A site that mixes exposed hydrocarbon with charged and amide side chains poses a double problem: a binder must cover the greasy patches while offering partners to the polar groups it takes away from water. The site here was such a surface, mostly helical, on a bacterial sulfur relay protein of the TusE/DsrC/DsvC family, and the binder was a nanobody.

Target sequence: MAIELDGQTIRTNHDGYVLDRDKWTPALAEVLARLDGIELTEEHWQVILYLRDFYKEYGISPNVRVMLKHMREQWGDERVDRDHLYDLFPKGPAFQGTKYAGLPKPHACVDG

Starting nanobody: QVQLQESGGGLVQPGGSLRLSCAASGFTSDIYLMRWYRQAPGEEREFVAFILIDYPYRNYADSVKGRFTISRDNGKNTLYLQMNSLKPEDTAVYFCVADARFIADSWGQGTQVTVSS

A model of the two together, with the target as the first chain:
Amino acid sequence: MAIELDGQTIRTNHDGYVLDRDKWTPALAEVLARLDGIELTEEHWQVILYLRDFYKEYGISPNVRVMLKHMREQWGDERVDRDHLYDLFPKGPAFQGTKYAGLPKPHACVDG
Amino acid sequence: QVQLQESGGGLVQPGGSLRLSCAASGFTSDIYLMRWYRQAPGEEREFVAFILIDYPYRNYADSVKGRFTISRDNGKNTLYLQMNSLKPEDTAVYFCVADARFIADSWGQGTQVTVSS
């Protein structure tokens, strides 16, 4: 697929994952989320930016269990559970989160 | 840790302006997102605005779009909220919030804004 944004053509695979990760911007994240019917809130951005930092450090994306542990520990909010992450990312926090973060699609064995 | 100190609150007439400041100190290099929240008496805290630190991106609650501007001064580690066209509904304690890597988010003590005839 081709996305026209800020005078650039940004290409994705058939699942919507960006092919050239160096072209990622917050505006691209908003376009990708809006194609899925999602308006990005500050809570979405906290997850998206965590995924980018995690990938920068480890070269892989975390699964939903690791994401959940991070959100609870970093925010000090015991109300954060799997249902909350799935409310933010209904088709899978790991899959949608990495897509909007401009990261490679997680392996098929990743939960969510 | 990150420490936050808000200032600039006060009493203002409807239609007036205020500029809130939030000075950040401590491990500020790990901050990736900064926010303003507000809380009126008897109500839950309400999102106002946020700014990304490493990207030119900011966004606002619908109730303040076009009237409020979030900004920061990298050289002074200071977050700002310029509030124009103030309404009685904007009366609240305003909190500065910083999100840093690997630690819980940090909140300031708040600064009171009162919009009254």

All structures and effects on binding were computed, and none was measured. Residues are numbered sequentially along each chain, without an antibody numbering scheme.

In the starting model, the binder's CDR2 lay against target Trp24, Pro26 and Trp45, while its Arg35 and Arg101 formed salt bridges with target Glu42 and Asp53. Each variant was compared with its parent, the best design up to that point, and its substitutions were kept only if it became the new parent.

The interface after p.Ile103Ser/p.Ala104Pro, in CDR3, was predicted to be far less stable. The backbone of Ile103 had hydrogen-bonded to target Gln74, which Ala104 only grazed. The variant could not be placed reliably on the target. Proline may have distorted the loop, but the substitutions were not separated here.

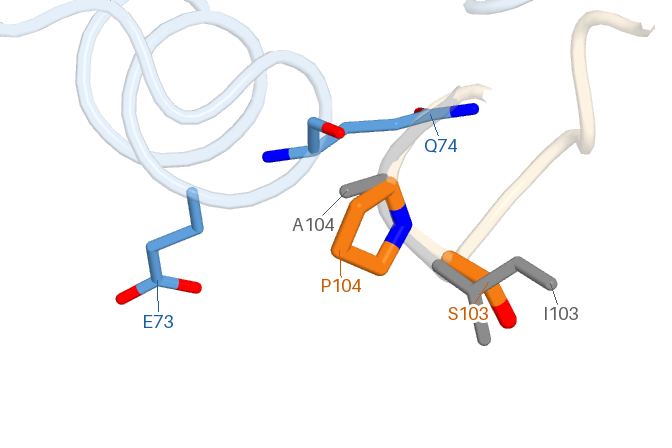
The p.Ile103Ser/p.Ala104Pro variant overlaid on the parent's pose near target Glu73 and Gln74, with old side chains gray, new ones orange and target residues blue. Only one of the repeated predictions is pictured each time, with dashes for its possible hydrogen bonds; the description keeps to bonds found in a majority of the models.

The p.Tyr32Arg substitution in CDR1 greatly strengthened predicted binding, and this variant became the parent. Tyr32 had rested on target Leu49 and hydrogen-bonded to Gln74. Arginine instead formed a salt bridge with target Asp53, taking over from binder Arg101. Binder Leu33 now covered Leu49, and binder Arg35 and Asp105 gained hydrogen bonds to target Gln46. The benefit probably came from both the new charge pair and this resettling.

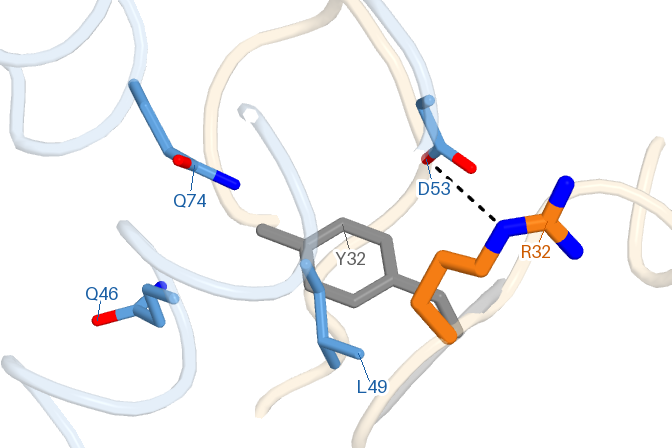
Substitution p.Tyr32Arg with target Gln46, Leu49, Asp53 and Gln74.

The p.Arg32Met/p.Phe50Leu variant was modelled as binding much worse and was dropped. Met32 lay on target Leu49 but had no charge for Asp53, which returned to binder Arg101. In CDR2, the smaller Leu50 kept target Glu42 but lost Trp45. Either loss could have been responsible.

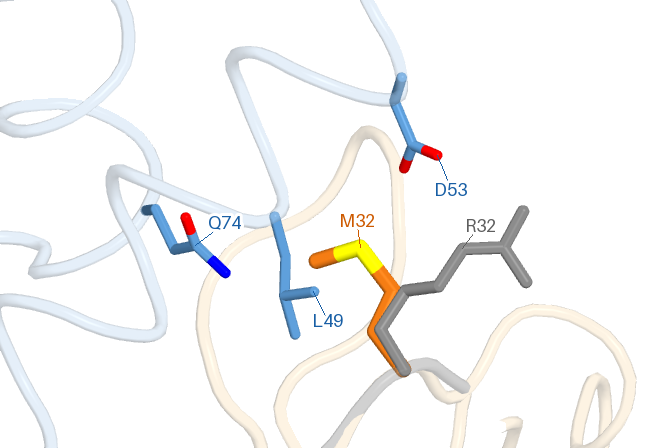
Substitution p.Arg32Met with target Leu49, Asp53 and Gln74.

With p.Leu33Phe, the complex was expected to form less readily. Leu33 in CDR1 had spanned target Trp45 and Leu49, whereas phenylalanine met Gln46 and Leu49. A rigid ring apparently fitted beside the tryptophan less well than an aliphatic chain.

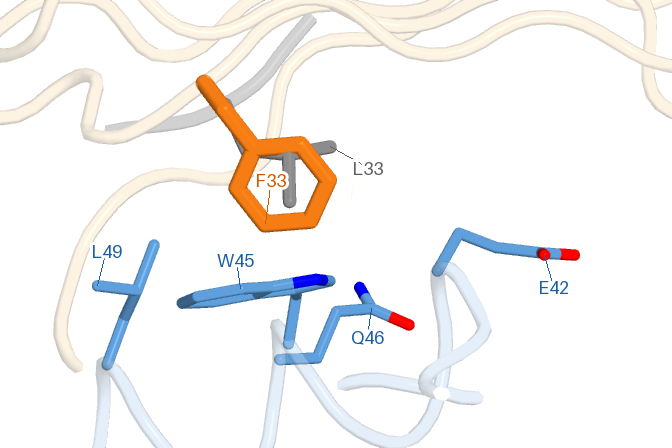
Substitution p.Leu33Phe with target Glu42, Trp45, Gln46 and Leu49.

The p.Tyr57Asp variant was a far worse predicted binder than the parent. Tyr57 in CDR2 had covered target Pro26, Glu30 and Trp45 and hydrogen-bonded to the latter two. Aspartate kept only Pro26 and brought a negative charge close to Glu30, probably adding repulsion to the loss of the ring.

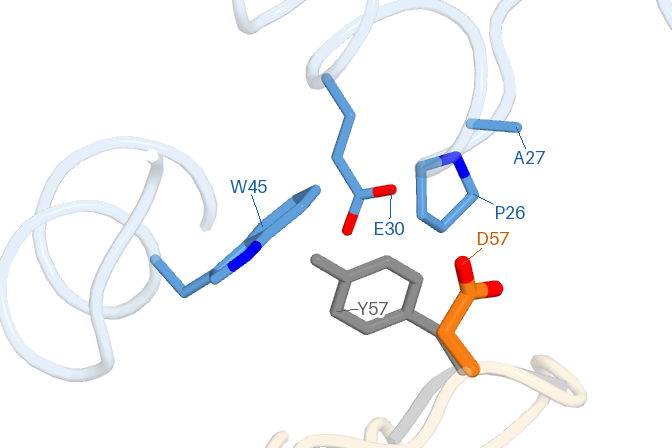
Substitution p.Tyr57Asp with target Pro26, Ala27, Glu30 and Trp45.

Introducing p.Leu52Phe in CDR2 made the modelled binding much less potent. Phenylalanine retained leucine's contacts with target Pro26 and Trp45 and added Leu49. However, binder Arg35 and Asp99 lost hydrogen bonds to target Gln46, Asp99 also released Gln74, and binder Arg101 approached the like charge of target Lys56. The extra bulk seemed to shift the binder at the expense of polar contacts elsewhere.

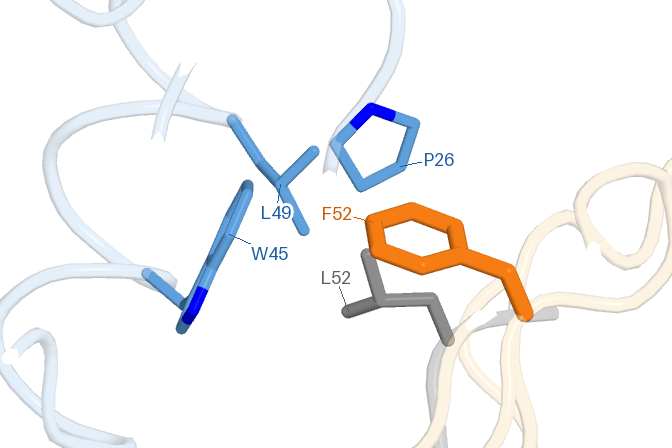
Substitution p.Leu52Phe with target Pro26, Trp45 and Leu49.

After p.Leu52Ile/p.Asp105Asn, the computed interface was less stable. Ile52 touched the same target residues as leucine. Asn105 in CDR3 still hydrogen-bonded to target Gln46 and Gln74, but its backbone no longer paired with that of Gln74. Bonds from binder Arg35 to Gln46 and from binder Asp99 to Gln74 also disappeared, suggesting that even conservative changes could loosen this network.

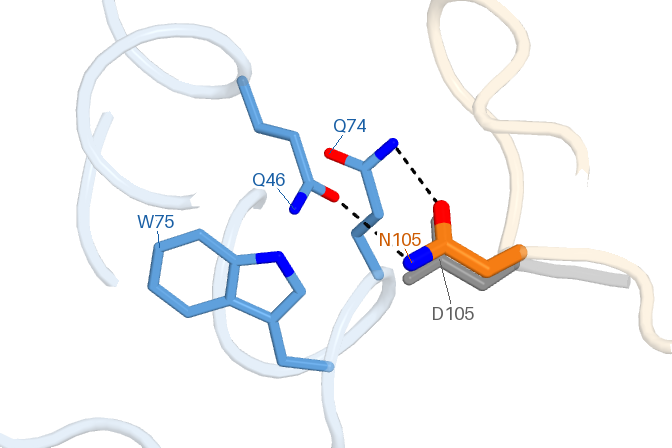
Substitution p.Asp105Asn with target Gln46, Gln74 and Trp75.

The predicted effect of p.Tyr57Ser was to weaken binding greatly. Serine scarcely reached target Pro26, and its hydroxyl, on so short a side chain, replaced neither of tyrosine's bonds to Glu30 and Trp45. Since serine is neutral, repulsion was evidently not needed to make losing the tyrosine costly.

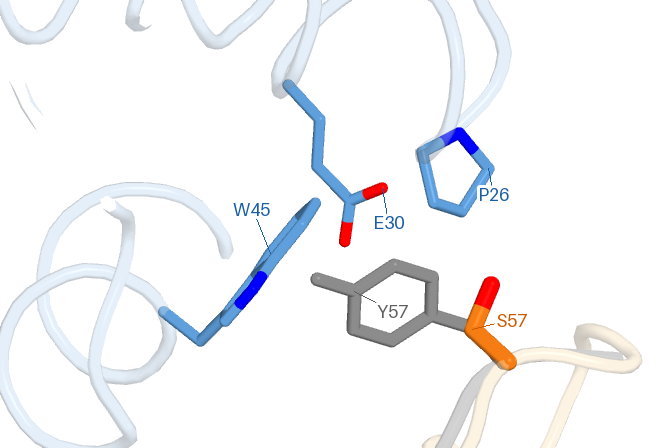
Substitution p.Tyr57Ser with target Pro26, Glu30 and Trp45.

The p.Arg35Tyr variant bound far worse in the model and was set aside. Arg35 in CDR1 had lain against target Glu42 and hydrogen-bonded to Gln46. Tyrosine gave no dependable binding geometry, perhaps because a stiff, neutral ring was a poor replacement for a flexible cation beside a carboxylate.

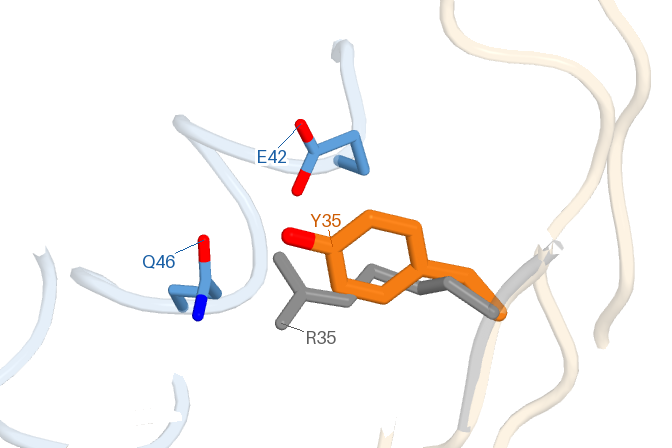
The p.Arg35Tyr variant overlaid on the parent's pose, with target Glu42 and Gln46.

With p.Leu33Met/p.Tyr55Trp, the complex was predicted to form more readily, and both substitutions were carried forward. Methionine kept leucine's contacts with target Trp45 and Leu49. In CDR2, Trp55 covered target Trp24 and Pro26, as tyrosine had, and extended to Arg52. Binder Arg101 also gained a salt bridge with target Glu57. The larger ring may have helped, but neither substitution was tested alone.

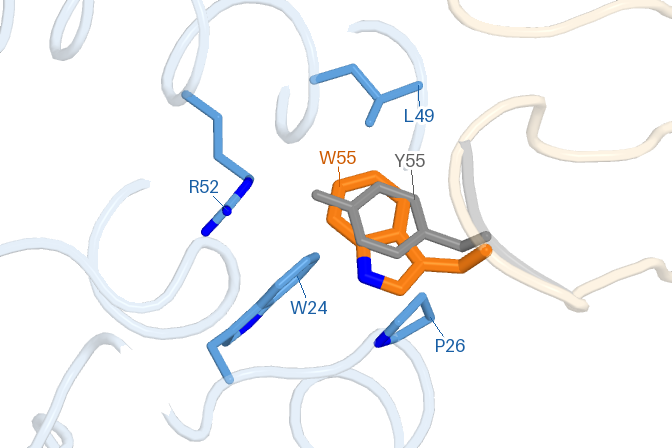
Substitution p.Tyr55Trp with target Trp24, Pro26, Leu49 and Arg52.

Against this new parent, p.Asn59Tyr/p.Ala104Asn was a far poorer binder by prediction. Position 59 in CDR2 stayed peripheral, brushing target Glu39, Leu40 and Thr41 in place of Glu30 and Leu40. Ala104 had sat against target Gln74, whereas asparagine lay on Glu73, and binder Met33 lost target Trp45. The cost could not be assigned to either substitution.

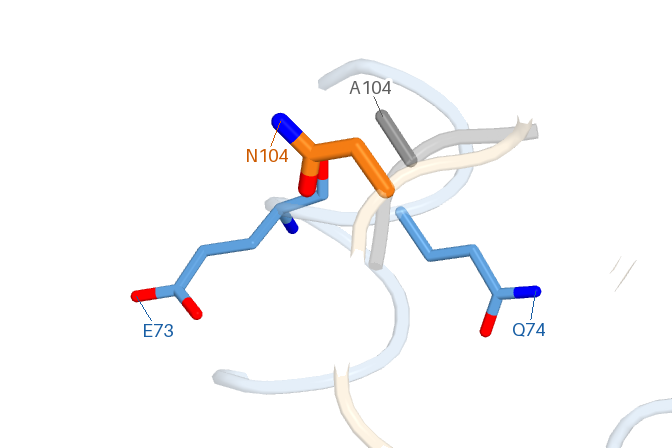
Substitution p.Ala104Asn with target Glu73 and Gln74.

On its own, p.Leu52Ile lowered the expected binding potency. Isoleucine still touched target Pro26 and Trp45, but binder Met33 lost its contact with Trp45. Moving the branch closer to the backbone may have disturbed how the binder's side chains fitted around that tryptophan.

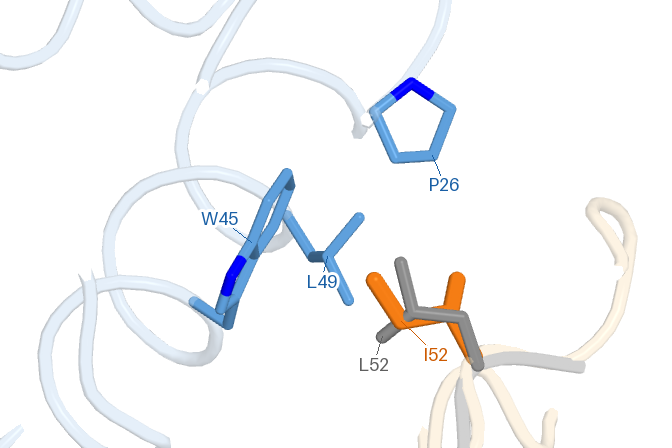
Substitution p.Leu52Ile with target Pro26, Trp45 and Leu49.

The interface with p.Arg32Trp/p.Ala104Val was computed to be much less stable. Trp32 spread over target Leu49, Tyr50 and Asp53 but gave up the salt bridge, which passed to binder Arg101. Val104, like alanine, touched target Gln74. Meanwhile, binder Phe102 in CDR3 lost target Tyr50, Phe54 and Glu57, suggesting that added bulk at one position or both had displaced the loop.

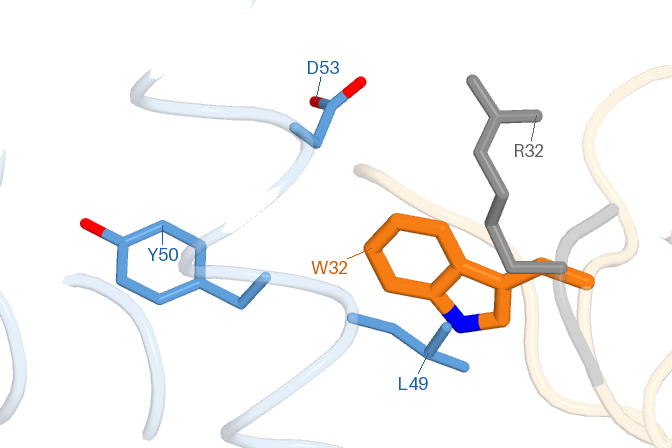
Substitution p.Arg32Trp with target Leu49, Tyr50 and Asp53.

Applied to the current parent, p.Tyr57Ser again weakened predicted binding, though less drastically. Serine now rested on target Pro26, but tyrosine's packing and hydrogen bonds with Glu30 and Trp45 were again missing.

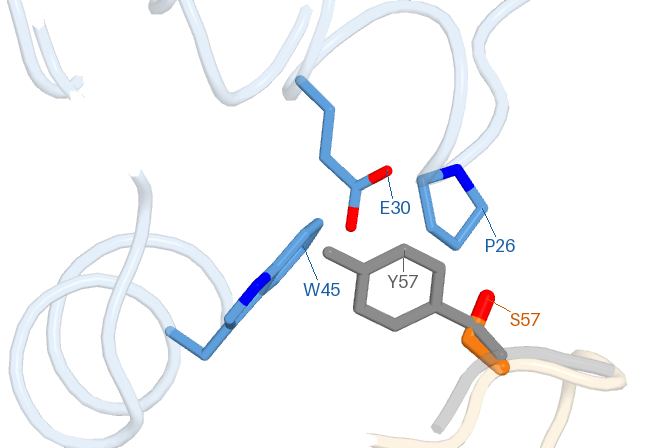
Substitution p.Tyr57Ser with target Pro26, Glu30 and Trp45.

The p.Asp99Asn variant showed essentially no gain or loss in modelled binding, so the parent was retained. This CDR3 position exchanged a hydrogen bond to target Gln46 for simple contact, while binder Arg32 picked up target Leu49. The charge at 99 appeared dispensable.

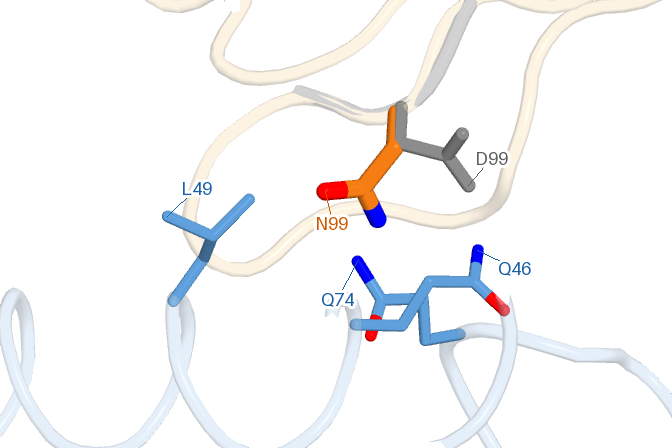
Substitution p.Asp99Asn with target Gln46, Leu49 and Gln74.

After p.Ala104Asp, the complex was expected to form less readily. Alanine had fitted against target Gln74, but aspartate only skimmed Glu73 and Gln74, and the backbone bond from binder Asp105 to Gln74 was lost. A small residue probably let this stretch of CDR3 approach the target more closely.

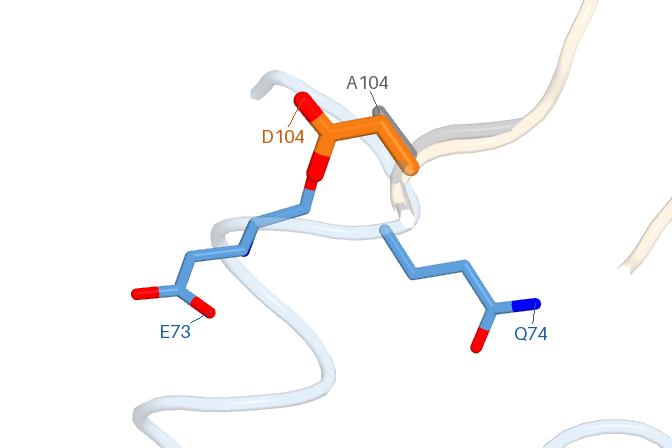
Substitution p.Ala104Asp with target Glu73 and Gln74.

In this background, p.Arg35Tyr was once more a far worse predicted binder than its parent, with no reliable placement on the target. Arg35 had only been packing against target Glu42 here, so a lost hydrogen bond could not explain the result. The ring's shape or lack of charge was the likelier cause.

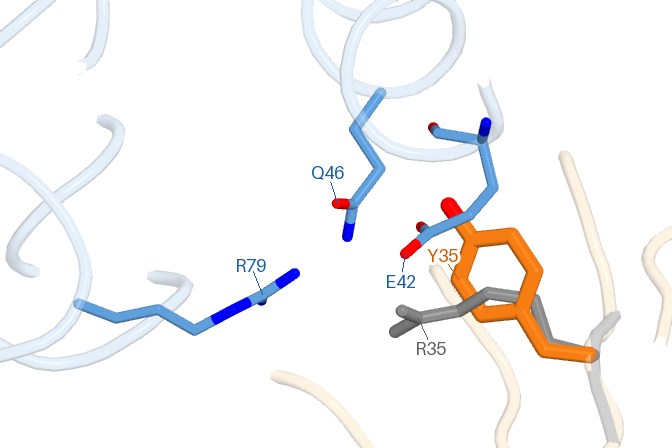
The p.Arg35Tyr variant overlaid on the parent's pose, with target Glu42, Gln46 and Arg79.

The p.Arg35Lys/p.Ile103Ser pair raised predicted binding potency and gave a new parent. Lysine kept arginine's contact with target Glu42 and added a salt bridge to it, along with a hydrogen bond to Gln46. Framework Tyr37 of the binder also settled against Glu42. Ser103, like isoleucine, made only glancing contact. The contacts pointed to lysine, although its effect was not isolated. Tolerance of Ser103 here also cast suspicion on proline in the earlier p.Ile103Ser/p.Ala104Pro variant.

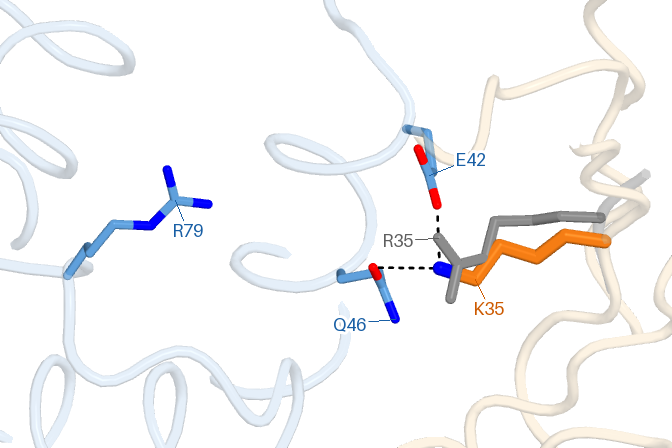
Substitution p.Arg35Lys with target Glu42, Gln46 and Arg79.

The interface after p.Leu52Val/p.Tyr57Phe was predicted to be far less stable. Val52 left target Pro26 and Trp45 for Leu49. Phe57 preserved the ring's contacts with target Pro26, Glu30 and Trp45 but, lacking a hydroxyl, made neither hydrogen bond. Both changes plausibly contributed.

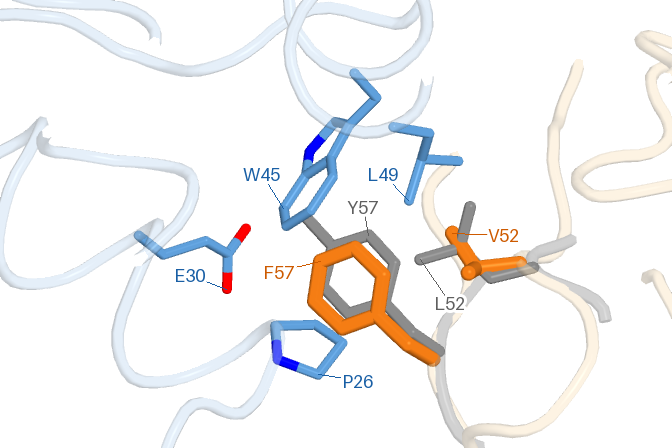
Substitutions p.Leu52Val/p.Tyr57Phe with target Pro26, Glu30, Trp45 and Leu49.

The best design overall therefore carried p.Tyr32Arg/p.Leu33Met/p.Arg35Lys/p.Tyr55Trp/p.Ile103Ser. It was predicted to bind far better than the starting nanobody, with a confidently modelled interface.

Final nanobody: QVQLQESGGGLVQPGGSLRLSCAASGFTSDIRMMKWYRQAPGEEREFVAFILIDWPYRNYADSVKGRFTISRDNGKNTLYLQMNSLKPEDTAVYFCVADARFSADSWGQGTQVTVSS

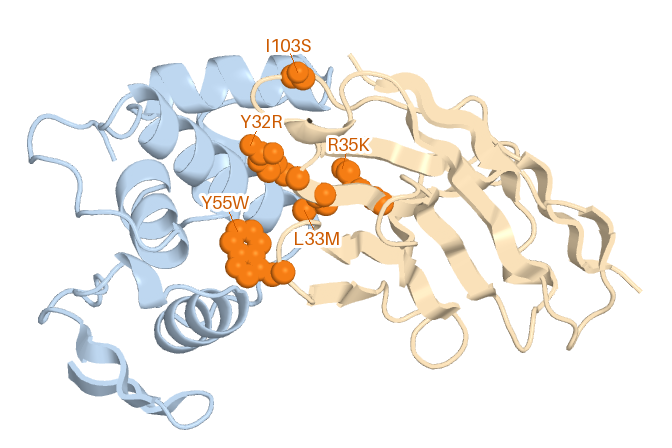
The final complex, with the target pale blue, the binder pale orange and side chains that differ from the start as orange spheres.

The predictions favored a binder that met the target's acidic residues with long, flexible cations: Arg32 for Asp53, Lys35 for Glu42 and Arg101 for Glu57. Around target Pro26, Trp45 and Leu49, they favored well-fitted hydrophobic side chains, namely Met33, Phe50 and Leu52, together with Tyr57, whose hydroxyl could bond to target Glu30 and Trp45. Binder Trp55 covered target Trp24, and binder Phe102 covered target Tyr50 and Phe54. Target Gln46 and Gln74 appeared to need hydrogen-bond partners, including binder Asp105 and its backbone, with a small alanine beside it at 104.

The predictions argued against aromatic rings at binder positions 33, 35 and 52, branching next to the backbone at 52, short or acidic residues at 57, and larger residues at 104. Extra contact surface tended to be a poor trade when it came at the cost of the surrounding salt bridges and hydrogen bonds.